Researcher: A lysine stands among the aromatic and aliphatic side chains on the strands of this site. The target is a ChsH2 C-terminal OB-fold domain-containing protein from Bacillales: MKVYQCAHCEYASVSSKYRCPSCGTGSLQEQEVSSKGSVYSYTDIHIAPAEFAHLAPYTVVLVQLDEAKVKVTVRMNSEVSIGDAVDLDHVENGAYVYTK

The starting nanobody is: QVQLVESGGGLVQAGGSLRLSCAASGNLGSLFFVGWYRQTPGSQRELVATIAYYRGRYAGNTNYVDSVKGRFTISGDNAKNTVYLQMSSLKPEDTAVYYCNLVSVDLGDLSTYEYWGQGTQVTVSS

Modeller: Every structure and outcome here comes from prediction, with nothing measured experimentally. Numbering runs sequentially along each chain. That lysine is target K71, and the starting nanobody is our reference.

Researcher: The first candidate has Y54F and L110R. In CDR2, Y54 touches target I45 and hydrogen-bonds to the I47 backbone. In CDR3, L110 rests on target T73 and V74.

Modeller: Predicted affinity is about unchanged, so the reference stays. The pose shifts: F54 meets target I45 and F52, while R110 bonds to the target's G94 backbone. New contacts may simply offset lost ones.

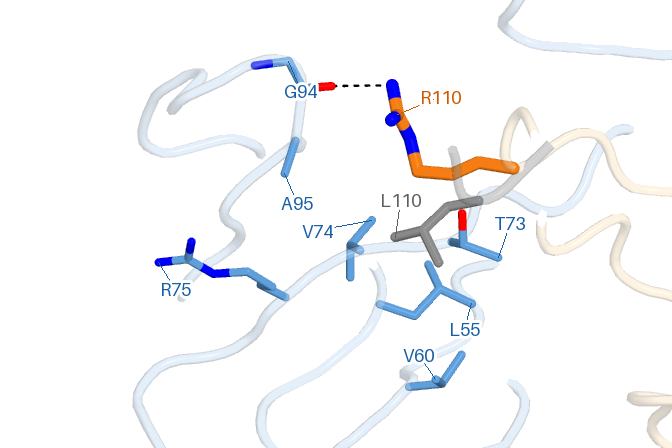
L110R near target T73, V74 and G94, with the old side chain gray, the new one orange and target residues blue. Dashes in these pictures mark polar contacts in a single prediction; the text counts only contacts that most of the models share.

Researcher: What about L31S with E114G? CDR1's L31 lies against target T43 and V60, and CDR3's E114 forms a salt bridge with target K71.

Modeller: The pair is computed to be unfavorable, and no reliable pose emerges. Losing either the hydrophobic contact or the charge pair could be responsible.

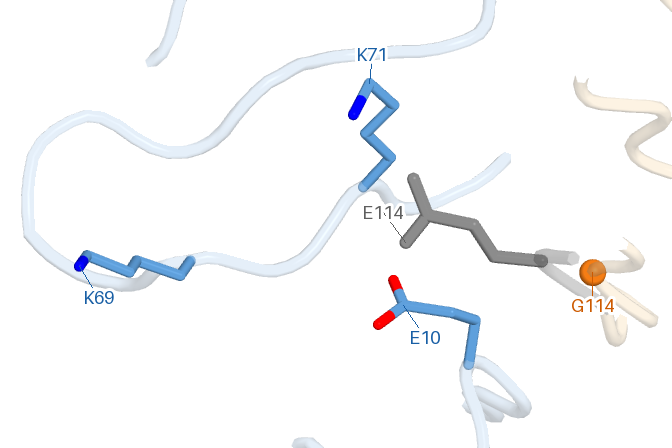
E114G with target E10, K69 and K71.

Researcher: And L110I with S111A? L110 contacts target T73 and V74, while S111 grazes target S15 and K17.

Modeller: Predicted affinity falls. I110 keeps only target T73, and A111 has no lasting contact. Branching near the backbone may fit poorly, or the serine hydroxyl may be missed.

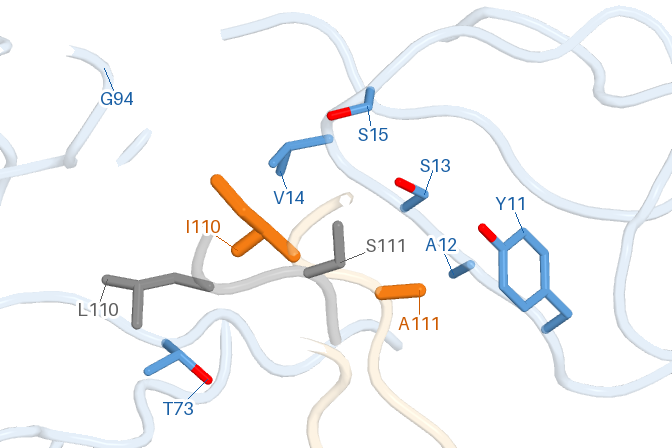
L110I and S111A with target S13, S15 and T73.

Researcher: Next are L31G, R55K and Y115E. L31 touches target T43 and V60, CDR2's R55 leans on target I47, and CDR3's Y115 brushes target S22.

Modeller: This candidate is less likely to bind, by the model, and its placement is uncertain. Glycine removes a side chain and loosens the backbone, but no single mutation can be blamed.

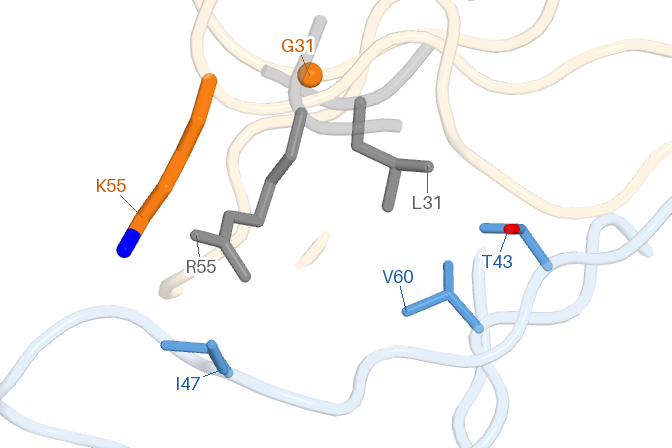
L31G and R55K with target T43, I47 and V60.

Researcher: How about G35A, A52L and E114Q? Binder G35 just reaches target Y40, binder A52 skims target S41 to T43, and E114 pairs with target K71.

Modeller: Predicted affinity drops, with no dependable pose. The larger side chains may crowd the target strand, and glutamine cannot form the salt bridge.

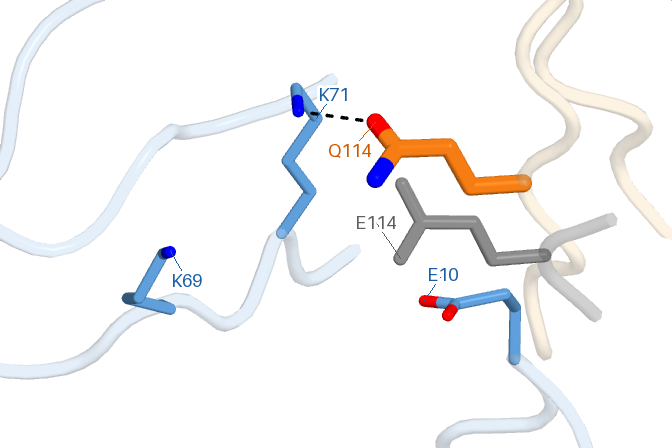
E114Q with target E10, K69 and K71.

Researcher: Then F33R, R55S and Y115M? CDR1's F33 sits on target S41, Y42 and L62, R55 on target I47, and Y115 lightly on target S22.

Modeller: These are computed to be strongly unfavorable, and the pose is unresolved. Putting a charge where a ring covers a largely nonpolar patch is a plausible cause, though it is not isolated.

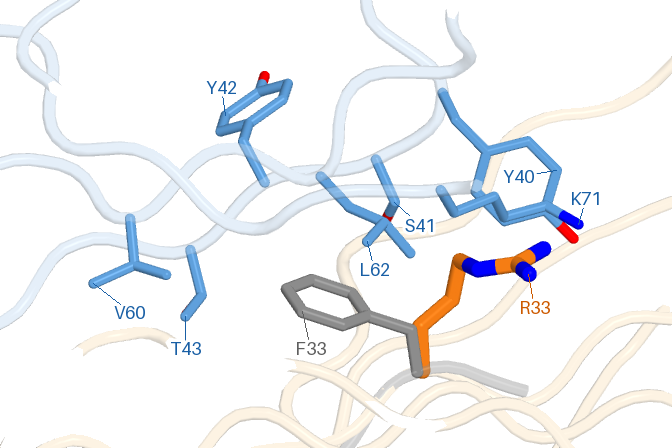
F33R, laid onto the reference pose, with target S41, Y42 and L62.

Researcher: What happens with Y54I and T112S? Y54 contacts target I45 and the I47 backbone, and CDR3's T112 hydrogen-bonds to target T73.

Modeller: The model finds little difference, so the reference stands. I54 still covers target I45, while S112 hardly reaches T73. Binder R55 takes over the bond to target I47, perhaps compensating.

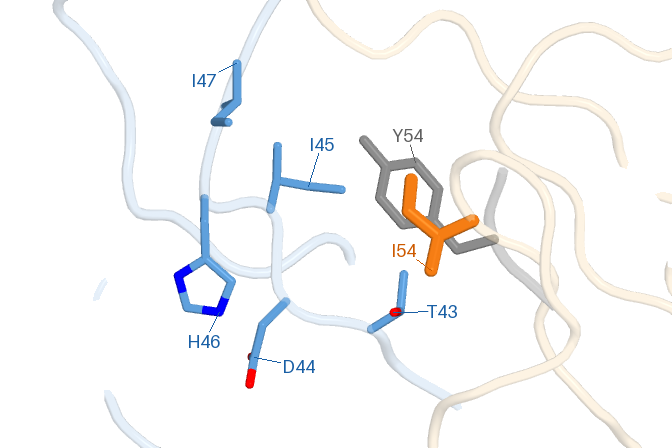
Y54I with target I45, H46 and I47.

Researcher: Consider L107S and Y113L in CDR3. L107 rests against target I45 and P49, and Y113 against target Y11 and P21.

Modeller: Predicted affinity holds roughly level, and neither is kept. In a shifted pose, S107 loses contact and L113 meets target E10, Y11 and S22. A new salt bridge from binder D109 to target K17 may make up for the lost packing.

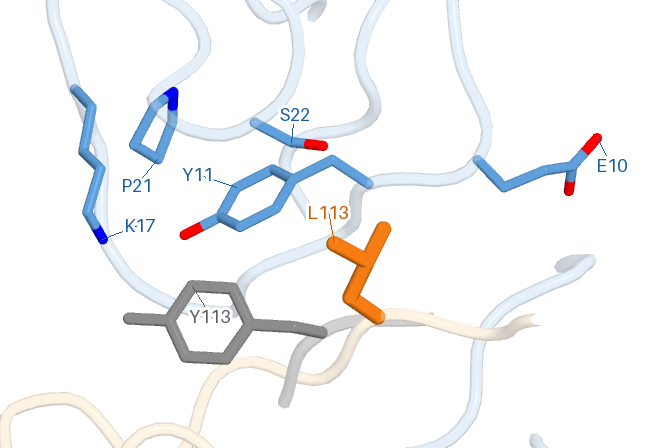
Y113L with target Y11, P21 and S22.

Researcher: And R55S, V103I and L110F? R55 touches target I47, CDR3's V103 touches target L62, and L110 touches target T73 and V74.

Modeller: Together they are computed to be about neutral, leaving the reference in place. S55 makes no stable contact, I103 adds target Y40 and K71, and F110 keeps the leucine's partners. Serine seems tolerable at 55, which points to F33R or Y115M in the earlier drop.

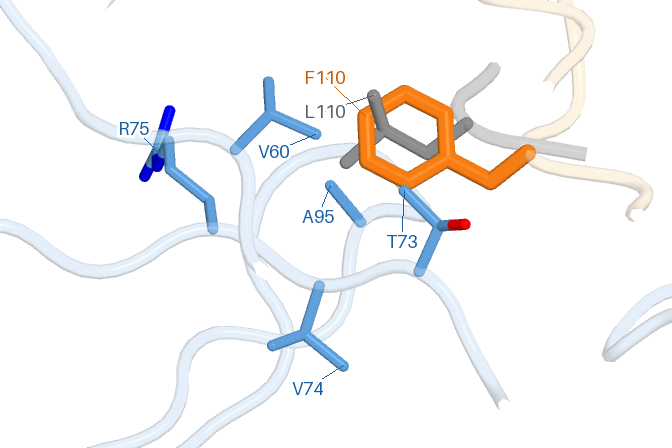
L110F with target T73, V74 and R75.

Researcher: Now Y54F, R55F and L110R. Y54 contacts target I45 and I47, R55 target I47, and L110 target T73 and V74.

Modeller: Predicted affinity rises, and this becomes the reference. The pose shifts, putting F54 on target I45 and A48, F55 on target P49 and F52, and R110 at target Y96 and the G94 backbone. Only R55F separates this from the first candidate, so it earns the credit in this background, probably because a ring suits that nonpolar loop.

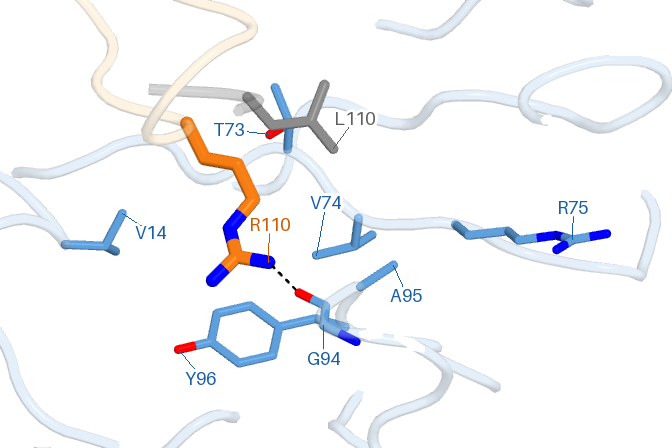
L110R with target T73, G94 and Y96.

Researcher: What of G108R and E114D in CDR3? G108 has no regular partner, and E114 pairs with target K71.

Modeller: By the model, this candidate is more likely to bind, and both mutations carry forward. R108 forms a salt bridge with target E51, and the shorter D114 keeps the one with K71. The added charge pair may help, though the two effects cannot be separated.

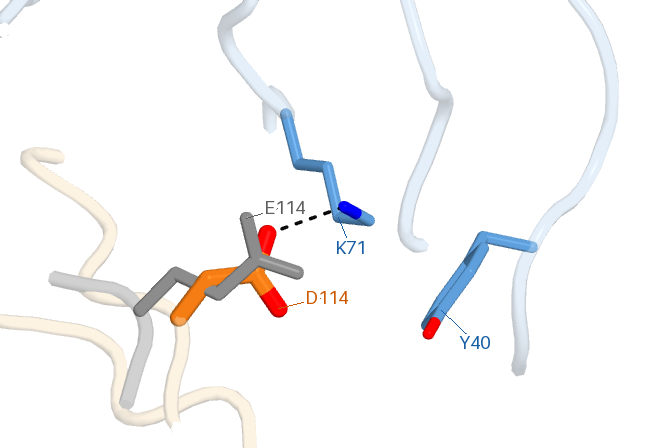
E114D with target Y40 and K71.

Researcher: Next, R110Y and S111V. R110 hydrogen-bonds to the target's G94 backbone, and S111 now bonds to target S13 and K17.

Modeller: Predicted affinity falls sharply, with no trustworthy pose. Valine cannot replace the serine's hydrogen bonds. Since phenylalanine was tolerated at 110 in an earlier background, S111V is the likelier cause, but that remains an inference.

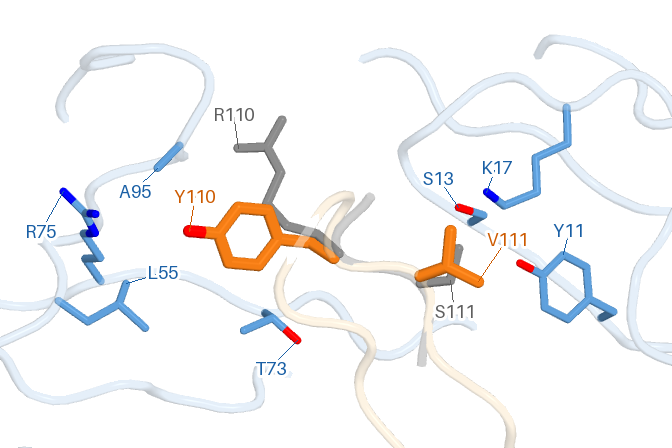
R110Y and S111V with target S13, K17 and T73.

Researcher: How do G29Y and S30D fare? Neither of the old CDR1 residues consistently touches the target.

Modeller: They are computed to be favorable and join the reference. The new residues make no steady contact either. Elsewhere binder F54 gains target P49 and binder V103 loses target Y40, which does not clearly explain the result.

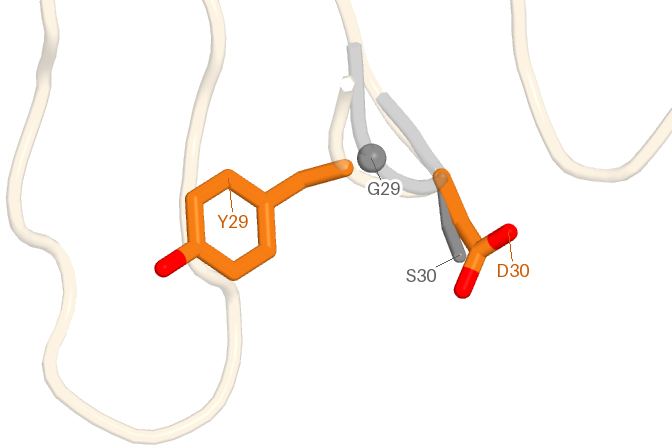
G29Y and S30D, with no target residue near enough to draw.

Researcher: And F33Y with D109S? F33 covers target S41, Y42, T43 and L62. D109 contacts target S15 and forms a salt bridge with target K17.

Modeller: The candidate is far less likely to bind, by the model. Y33 loses target T43, and S109 retains only its backbone bond to target S15. The missing salt bridge or a poorly accommodated hydroxyl at 33 could explain it.

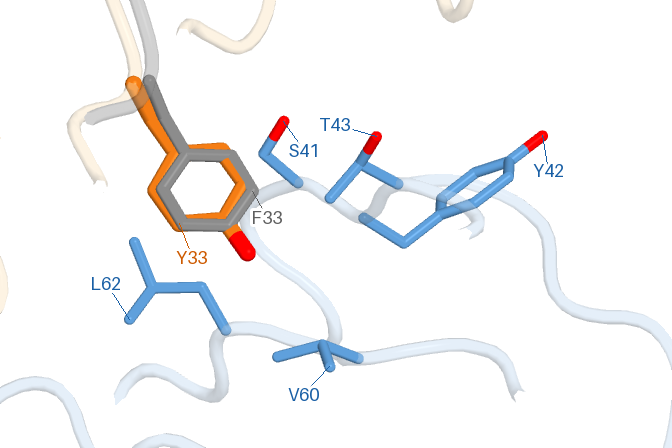
F33Y with target S41, Y42, T43 and L62.

Researcher: What about F55L and T112I? F55 lies on target P49 and F52, while T112 touches target K71 and bonds to its backbone.

Modeller: Predicted affinity declines. L55 keeps the same partners, and I112 still touches target K71 but without the hydrogen bond. That loss, or the smaller surface of leucine, may be the cost.

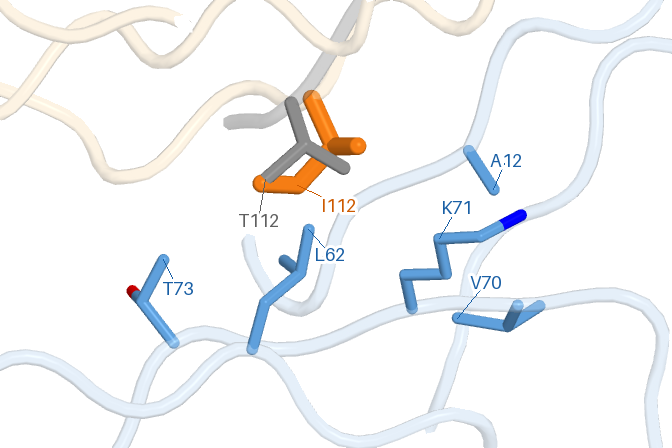
T112I with target V70, K71 and T73.

Researcher: Then F55E, L107E and D109L? F55 contacts target P49 and F52, L107 now contacts target F52 and L55, and D109 holds target S15 and K17.

Modeller: They are computed to be highly unfavorable, and no convincing pose remains. The chemistry is probably mismatched both ways, with acids facing a nonpolar patch and leucine facing a lysine.

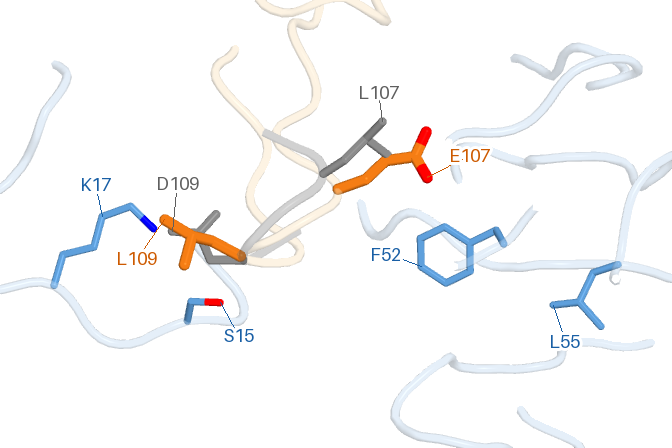
D109L and L107E with target S15, K17, F52 and L55.

Researcher: Which design comes out best overall?

Modeller: The one carrying G29Y, S30D, Y54F, R55F, G108R, L110R and E114D. Its predicted affinity is far above the start, and its interface is modelled with confidence, although R108 and R110 are not among its steady contacts. Its sequence is: QVQLVESGGGLVQAGGSLRLSCAASGNLYDLFFVGWYRQTPGSQRELVATIAYFFGRYAGNTNYVDSVKGRFTISGDNAKNTVYLQMSSLKPEDTAVYYCNLVSVDLRDRSTYDYWGQGTQVTVSS

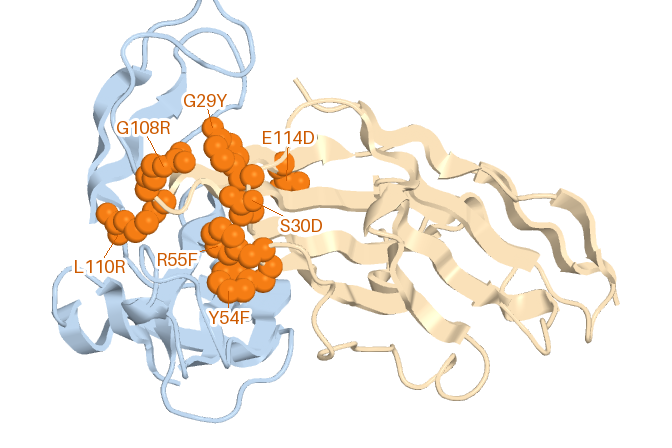
The final complex, with the target pale blue, the binder pale orange and the side chains that differ from the start as orange spheres.

Researcher: So what does this target want from a binder?

Modeller: The predictions favor nonpolar cover with well-placed polar partners around it. Binder F33 covers target S41 to T43 and L62, while binder F54, F55 and L107 share the patch from target I45 to L55. The best support is for phenylalanine at 55. Framework Y37, N61 and N63 hydrogen-bond along target Y40 to D44, though they were never varied.

In CDR3, the predictions favor acids at 109 and 114, facing target K17 and K71, and small hydroxyl side chains at 111 and 112. They argue against removing those acids or hydroxyls, putting charge at 33 or acids at 55 and 107, and adding bulk at 35 and 52. Each of those cautions rests on combined mutations, so it is less certain for any one position.